Client: The target is a histidine-containing phosphotransfer protein from Solanoideae: MMEDGAMGLINNEFEHLMISKRAEDPQFVVETIQEYCAEVKAILSQMKNDIATPDVEFSPLVASCDLVKKKSTRIGCELVISTCMLLIGACDERNKKKFSQTLELLKKDFSTTQSQLETYAWLERRIINVQVDQAESSGF

The starting minibinder is: MTKEELRKLNPKELKNYLDELFGEDNPIEALDLSGDFDFKTFFKIISAIGALINEGLITYDQLDKVLDEIEKKKKQ

The two are predicted to dock like this:
């Protein structure tokens, strides 16, 4: 059954963004997805390193969580947004253990979301390549 | 099916497996948004493919060949 997990990961803001931009700039979709995934992965990795520090500062961690949430909101990654809110809650409580546990959940949720985004980007690149090949073959 | 069994499938066999896995209302042809298929169906299929890729069960090279076969038949 395909129906259950996928619909909660990415919301209709993704659909609106990608459909509205595809006709104007075919590379926009691929580049936006690649940039988002690289940036979020880097932020999650940095937060993992930060929480491992004995005298961790939670203010910078809240800022990192807010940045992931902002980037995810723009592209419509609903699952990642939801888990970021739990992570911000752990920062508010200054609860290092809860933060670490929730960060591992966020990494898992991001990995699942990234796989869907990367598959979408792969298909978009394929569509672009078919259009280029047909234009070159037909001339103008 | 196992990873090894999936890797042995030719593009036509893999297409049939994926169509069966996705269900009658979610044929892989929906990936080009043609016919009566909407974005909800398209995204369900993308999500299912993403899960198969993430688990290492299929590859993008296999999917390219499936889509190539679909495109080849459209030209005929």
């Amino acid at each position: 059954m395909m129906e259950d997990g996928a619909m909660g990961l990415i919301n209709n803001e993704f659909e609106h963004l990608m459909i509205s931009k595809r006709a104007e700039d075919p590379q926009f979709v691929v580049e936006t997805i690649q940039e988002y995934c690289a940036e979020v992965k880097a932020i999650l990795s940095q937060m993992k390193n930060d929480i491992a520090t004995p005298d961790v500062e939670f203010s910078p961690l809240v800022a990192s969580c807010d940045l992931v949430k902002k980037k995810s909101t723009r592209i419509g990654c609903e699952l990642v947004i939801s888990t970021c809110m739990l992570l911000i809650g752990a920062c508010d409580e200054r609860n290092k253990k809860k933060f670490s546990q929730t960060l591992e959940l966020l990494k898992k949720d991001f990995s699942t979301t990234q796989s869907q985004l990367e598959t979408y980007a792969w298909l978009e690149r394929r569509i672009i390549n078919v259009q280029v090949d047909q234009a070159e073959s037909s001339g103008f | 099916m196992t990873k090894e069994e999936l890797r042995k499938l030719n593009p036509k066999e893999l297409k049939n497996y994926l169509d069966e896995l996705f269900g009658e209302d979610n044929p892989i042809e929906a990936l080009d948004l043609s016919g009566d298929f909407d974005f909800k169906t398209f995204f369900k299929i993308i999500s299912a493919i993403g899960a198969l890729i993430n688990e290492g069960l299929i590859t993008y090279d296999q999917l390219d060949k499936v889509l190539d076969e679909i495109e080849k038949k459209k030209k005929q």

Consultant: The structures and binding effects here are all model predictions, so experiments might show something different.

Client: The first design makes binder substitutions K44→I/L63→Y/D64→L/D68→Q. K44 touches the target's M2, L63 and D64 touch its W122, and D64 and D68 form salt bridges with its R126. What happens?

Consultant: The modelled interaction gets much weaker, with no reliable placement of the binder. Removing both acidic partners of R126 is a plausible cause, though no substitution is isolated.

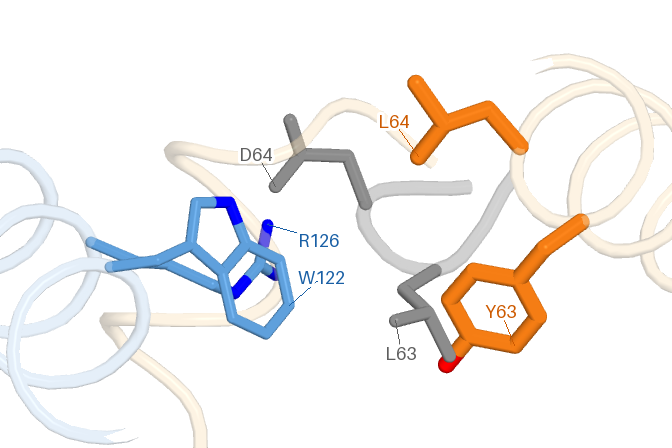
D64→L/L63→Y laid onto the earlier pose near W122 and R126, with old side chains gray, new ones orange and target residues blue. These views use one predicted model apiece and draw its polar contacts as dashes; some don't hold up in repeat predictions, and the text doesn't count them.

Client: What about Y60→F? The tyrosine hydrogen-bonds to target T119 and lies against W122.

Consultant: That is computed to be favorable, and it becomes the reference. F60 loses the hydrogen bonds but keeps both neighbors and adds target E118, suggesting that ring packing can suffice here.

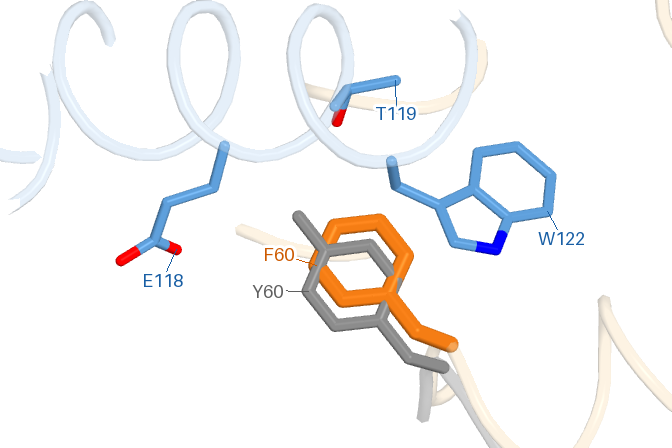
Y60→F beside E118, T119 and W122, with the old binder laid onto the new pose.

Client: And N54→R? This helix 3 asparagine hydrogen-bonds to target S111 and S115.

Consultant: It is predicted to be harmful. Arginine touches target T112 and S115 without making those bonds, which may explain the cost.

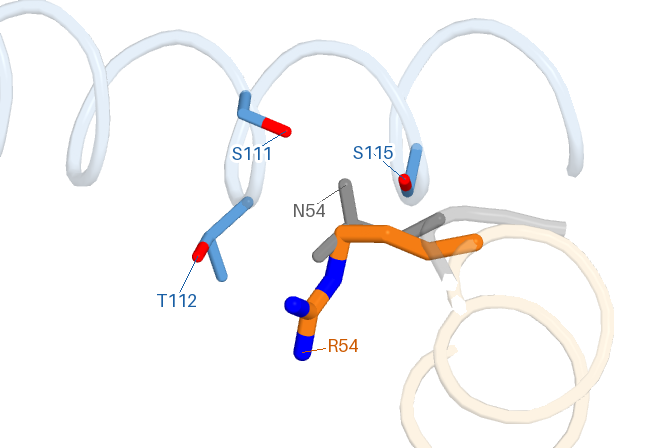
N54→R with S111, T112 and S115.

Client: Next is L33→F/F37→Y/F42→Y/L67→E. On the target, L33 touches V130, F37 touches I127, F42 meets Y120 and L123, and L67 meets W122 and R126.

Consultant: This design is less likely to bind, by the model. Both tyrosines touch I127, but F33 has no stable partner. E67 pairs with R126 and leaves W122, while binder D68 loses its bridge, so packing may be sacrificed merely to swap salt bridges.

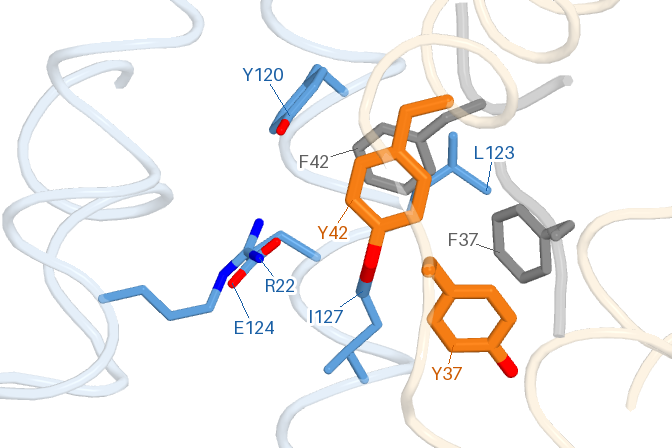
F42→Y/F37→Y near Y120, L123 and I127.

Client: How does D64→E fare? The helix 4 aspartate hydrogen-bonds to target W122 and pairs with R126.

Consultant: The modelled interaction gets weaker. Glutamate keeps the W122 bond but loses the salt bridge, probably because its longer chain misplaces the charge.

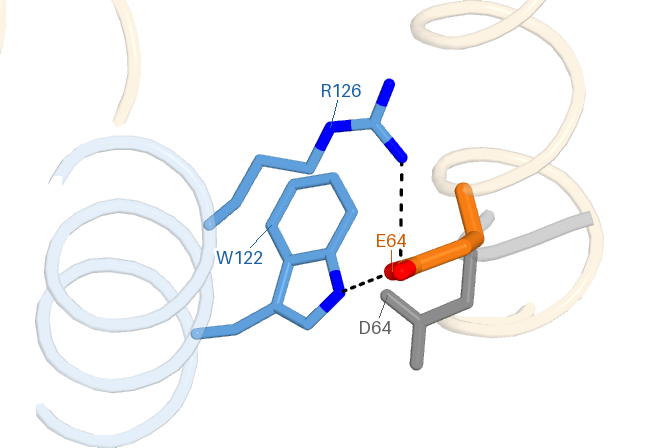
D64→E with W122 and R126.

Client: Consider G50→S/N54→R/F60→Y/L67→M. G50 only grazes target S115 and T119, N54 bonds to S111 and S115, F60 touches E118, T119 and W122, and L67 touches W122 and R126.

Consultant: Together they are predicted to be helpful, giving a new reference. S50 sits against target S115 and Q116, with a backbone hydrogen bond to S115. R54 touches T112 and S115, Y60 regains its T119 bonds, and M67 keeps leucine's neighbors. Since N54→R alone is unfavorable, serine filling space may compensate, but that is not isolated.

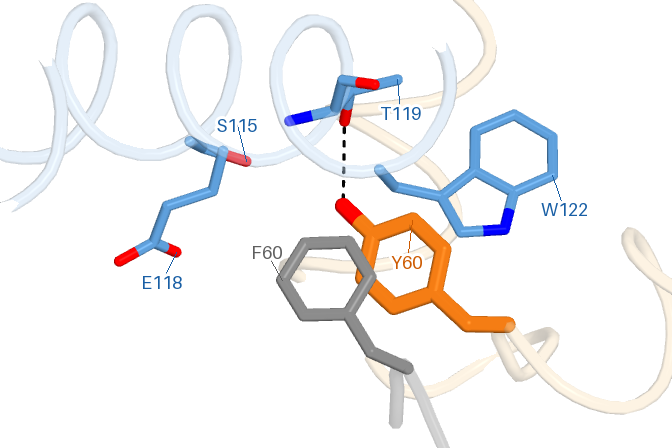
F60→Y with S115, E118, T119 and W122.

Client: What of F43→M, where the helix 3 ring rests on target I10 and F14?

Consultant: Binding is more likely, by the model, and this becomes the reference. Methionine retains only I10, so contacts don't explain the gain; a flexible chain may simply fit better.

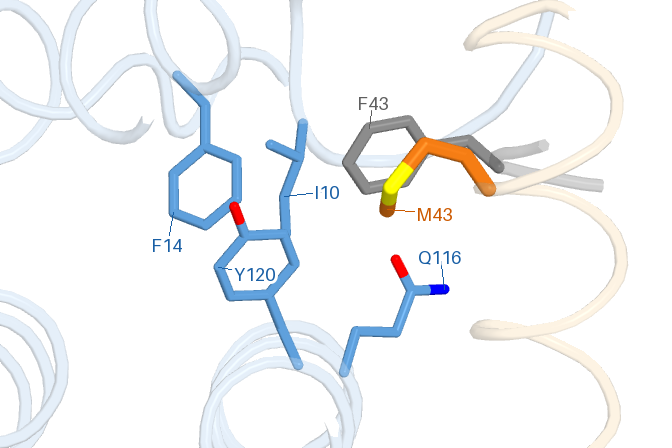
F43→M near I10, F14 and Y120.

Client: Now take F39→Y/F42→M/S50→Q/M67→Q. F39 touches target F14 and E15, F42 touches Y120 and L123, S50 touches S115 and Q116, and M67 touches W122 and R126.

Consultant: This is computed to be strongly unfavorable, and no dependable pose emerges. Glutamine may crowd position 50 or be too polar at 67, but the effects can't be separated.

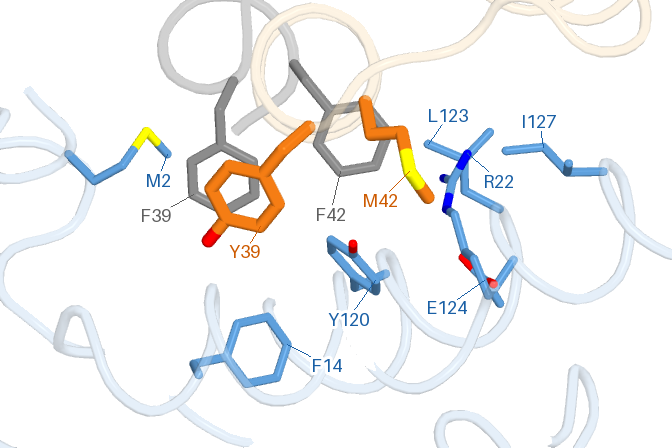
F39→Y/F42→M near F14, Y120 and L123.

Client: And F39→W/M43→F/L63→Y/M67→F? At present F39 meets target F14 and E15, M43 meets I10, L63 and M67 meet W122, and M67 also reaches R126.

Consultant: The set is predicted to be harmful. Those contacts persist, W39 adds target Y120 and F43 adds F14, though binder R54 loses its bond to T112. More aromatic contact apparently need not mean a better fit.

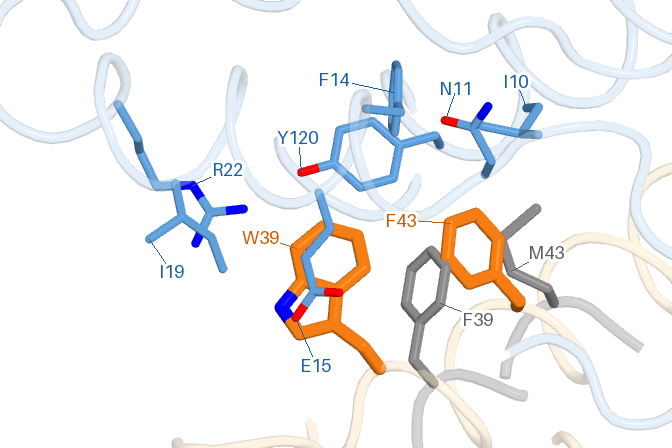
F39→W/M43→F near I10, F14, E15 and Y120.

Client: What follows from F39→H/S50→A/R54→Q/Y60→K? F39 lies by target F14 and E15, and S50 by S115 and Q116. R54 now bonds to S111 and T112, and Y60 to T119, beside W122.

Consultant: The modelled interaction gets far weaker, and the binder shifts. H39 moves to target I19, A50 touches Q116 and T119, Q54 bonds to S115, and K60 keeps only W122. Losing the ring at 60 and the existing hydrogen bonds may loosen the register.

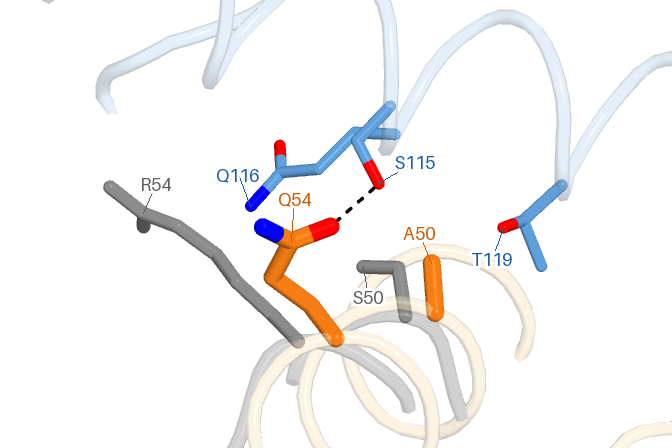
R54→Q/S50→A near S115, Q116 and T119, with the old binder laid onto the new pose.

Client: How about F42→Y/M43→S/Y60→F/M67→R? F42 contacts target Y120 and L123, M43 contacts I10, Y60 contacts T119 and W122, and M67 contacts W122 and R126.

Consultant: It is much less likely to bind, by the model, and the pose moves. Y42 adds target I127 and F60 adds E118, but S43 abandons I10, and R67 leaves W122 and puts positive charge beside R126. Lost packing and repulsion are reasonable suspects.

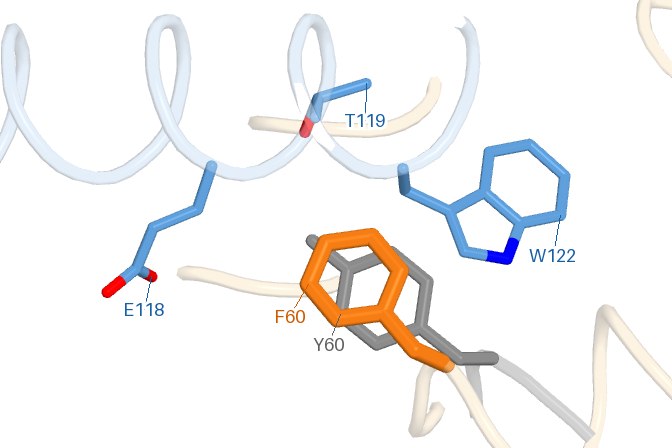
Y60→F with E118, T119 and W122.

Client: Then S34→Q/F42→K/M67→L? The loop residue S34 has no lasting contact, F42 touches target Y120 and L123, and M67 touches W122 and R126.

Consultant: This is computed to be favorable and carries forward as the reference. Q34 reaches target I127 and L67 keeps methionine's partners, while K42 makes no consistent contact. Binder I46 gains Y120 and L123, and L33 gains E124, so neighbors may take over the ring's role.

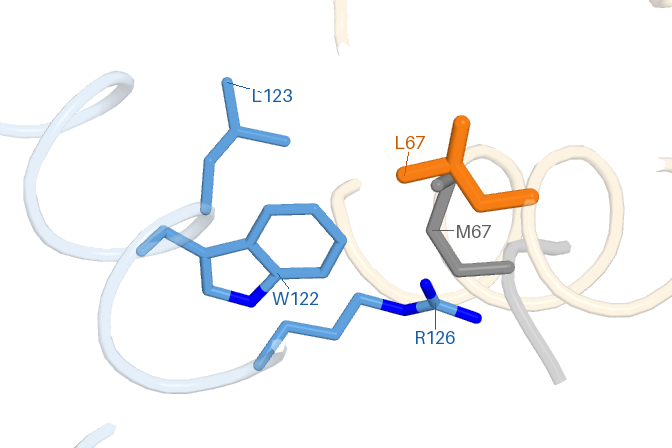
M67→L with W122, L123 and R126.

Client: What does M43→Q do? Methionine now touches target I10 and Y120.

Consultant: It is predicted to be harmless, with no clear gain, so M43 stays. Glutamine hydrogen-bonds to the I10 backbone, perhaps offsetting the lost packing.

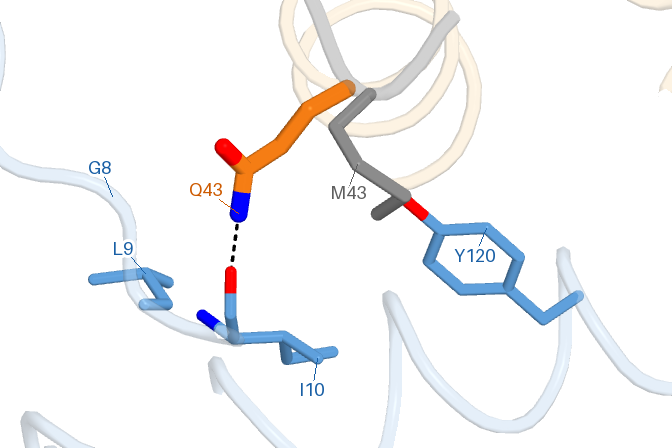
M43→Q near I10 and Y120.

Client: And F39→G, removing a ring that touches target N11, N12, F14 and E15?

Consultant: The modelled interaction is about unchanged, and the reference stays. Glycine hardly reaches N12 and E15, but binder K42 pairs with E15 and M43 gains F14, which may compensate.

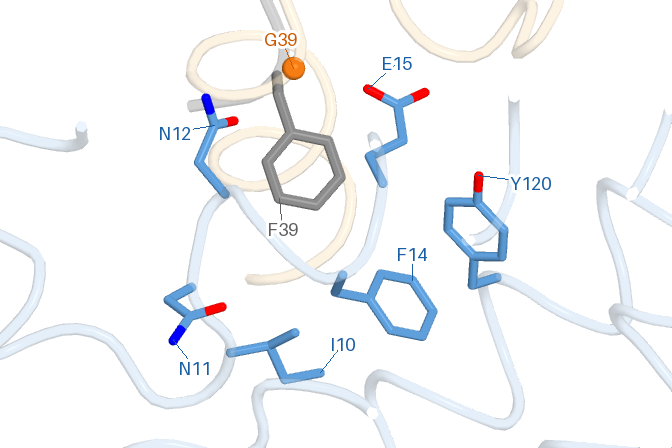
F39→G near N11, N12, F14 and E15.

Client: Next comes L33→I/K42→R/R54→Q/L67→F. L33 touches target Y120, L123, E124 and I127, while K42 has no regular partner. R54 bonds to S111 and T112, and L67 touches W122 and R126.

Consultant: The combination is computed to be unfavorable. R42 gains a salt bridge to target E15 and F67 keeps leucine's neighbors, but I33 loses E124, and Q54 bonds to S111 without T112. Binder K40 also loses its bridge to target D4. These losses may outweigh the new pairing.

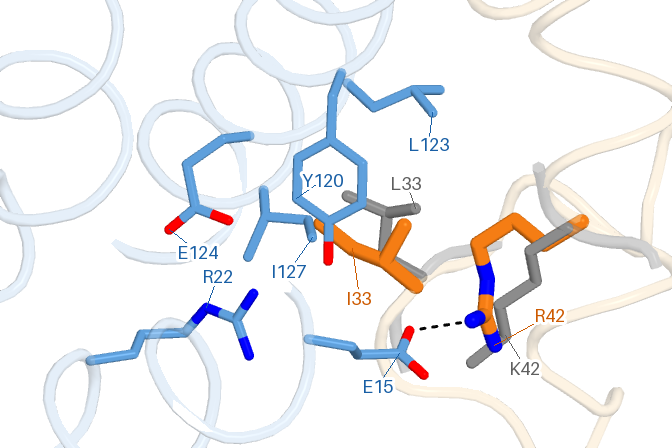
L33→I/K42→R near E15, Y120, L123, E124 and I127.

Client: What about Q34→W/S47→H/Y60→N? Q34 touches target I127, S47 hydrogen-bonds to Q116, and Y60 engages T119 and W122.

Consultant: Binding becomes less likely, by the model, with a shifted pose. W34 spreads over target Y120, L123 and I127 and bonds to E124, but binder L33 loses Y120 and L123. H47 only brushes Q116 and N60 loses steady contact, so tryptophan seemingly cannot repay the losses.

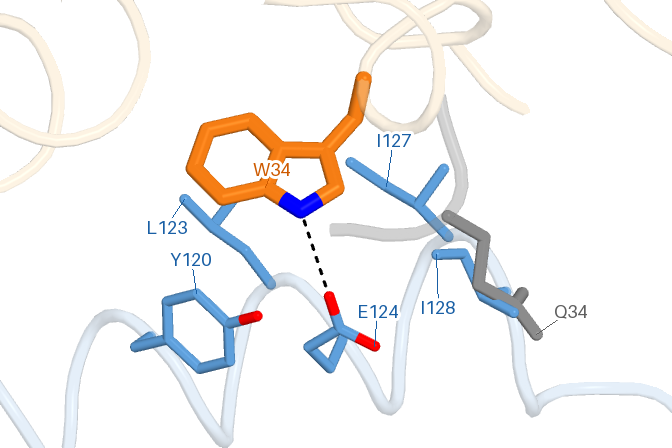
Q34→W near Y120, L123, E124 and I127, with the old binder laid onto the new pose.

Client: And R54→L, replacing the arginine that bonds to target S111 and T112?

Consultant: That is predicted to be harmful. Leucine only rests against target S115, and the bridge from binder K40 to D4 disappears. This hydroxyl-rich patch probably prefers a hydrogen-bonding partner.

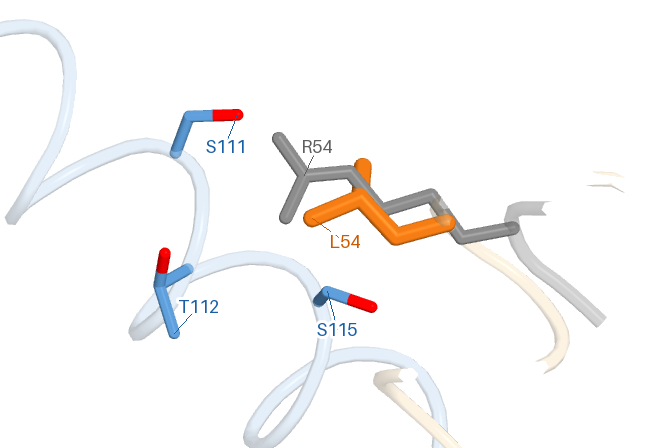
R54→L with S111, T112 and S115.

Client: How does S47→L/R54→K/Y60→L/E71→D fare? S47 bonds to target Q116, R54 to S111 and T112, and Y60 to T119 beside W122, while E71 pairs with R126.

Consultant: The modelled interaction gets much weaker as the binder shifts. D71 keeps its bridge, but K54 bonds only to T112, L60 retains only W122, and L47 scarcely reaches target M7 and Q116. Several anchors loosening together could explain it.

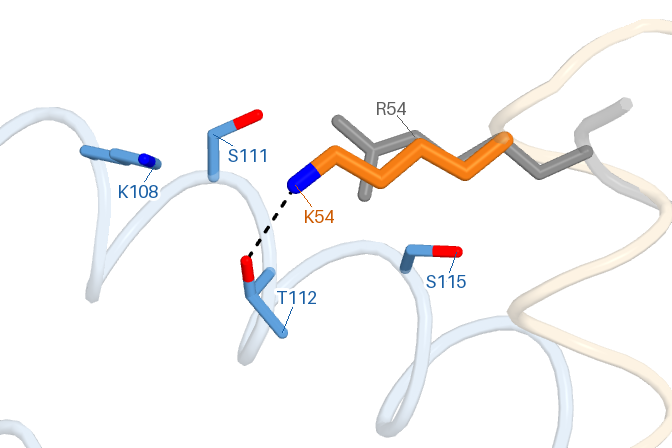
R54→K near S111, T112 and S115.

Client: Which design is best overall, and what does this target want?

Consultant: The best carries S34→Q/F42→K/F43→M/G50→S/N54→R relative to the start. It is far more likely to bind, by the model, and its predicted interface is confident: MTKEELRKLNPKELKNYLDELFGEDNPIEALDLQGDFDFKTKMKIISAISALIREGLITYDQLDKVLDEIEKKKKQ

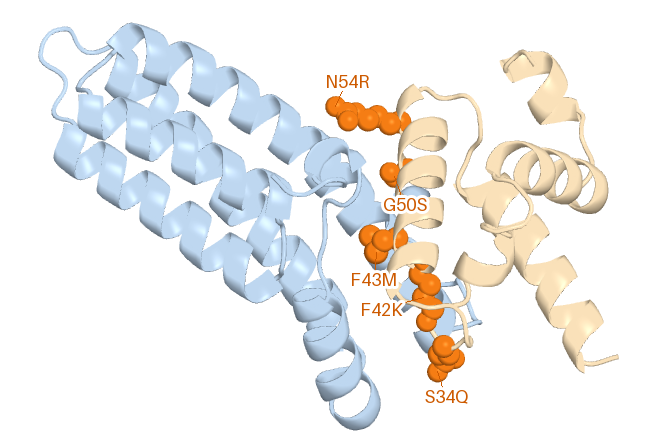
The final complex, target pale blue and binder pale orange, with side chains that differ from the start as orange spheres.

The predictions favor nonpolar cover for target T119, Y120, W122, L123 and I127, supplied by binder L31, L33, I46, L63, L67 and a ring at 60, either tyrosine or phenylalanine. Target R126 suits acidic partners at binder 64, 68 and 71, with aspartate preferred over glutamate at 64.

Along target S111 to Q116, they favor small serines at binder 47 and 50 and a side chain that makes hydrogen bonds at 54, where arginine's value depends on context. Near target I10, binder 43 suits flexible methionine or glutamine, while the ring at 39 appears dispensable.

They argue against leucine at 54 and, more tentatively because these come in groups, against removing the ring at 60, stripping the acids facing R126, putting polar or charged residues at 67, and adding aromatic bulk merely to gain contact.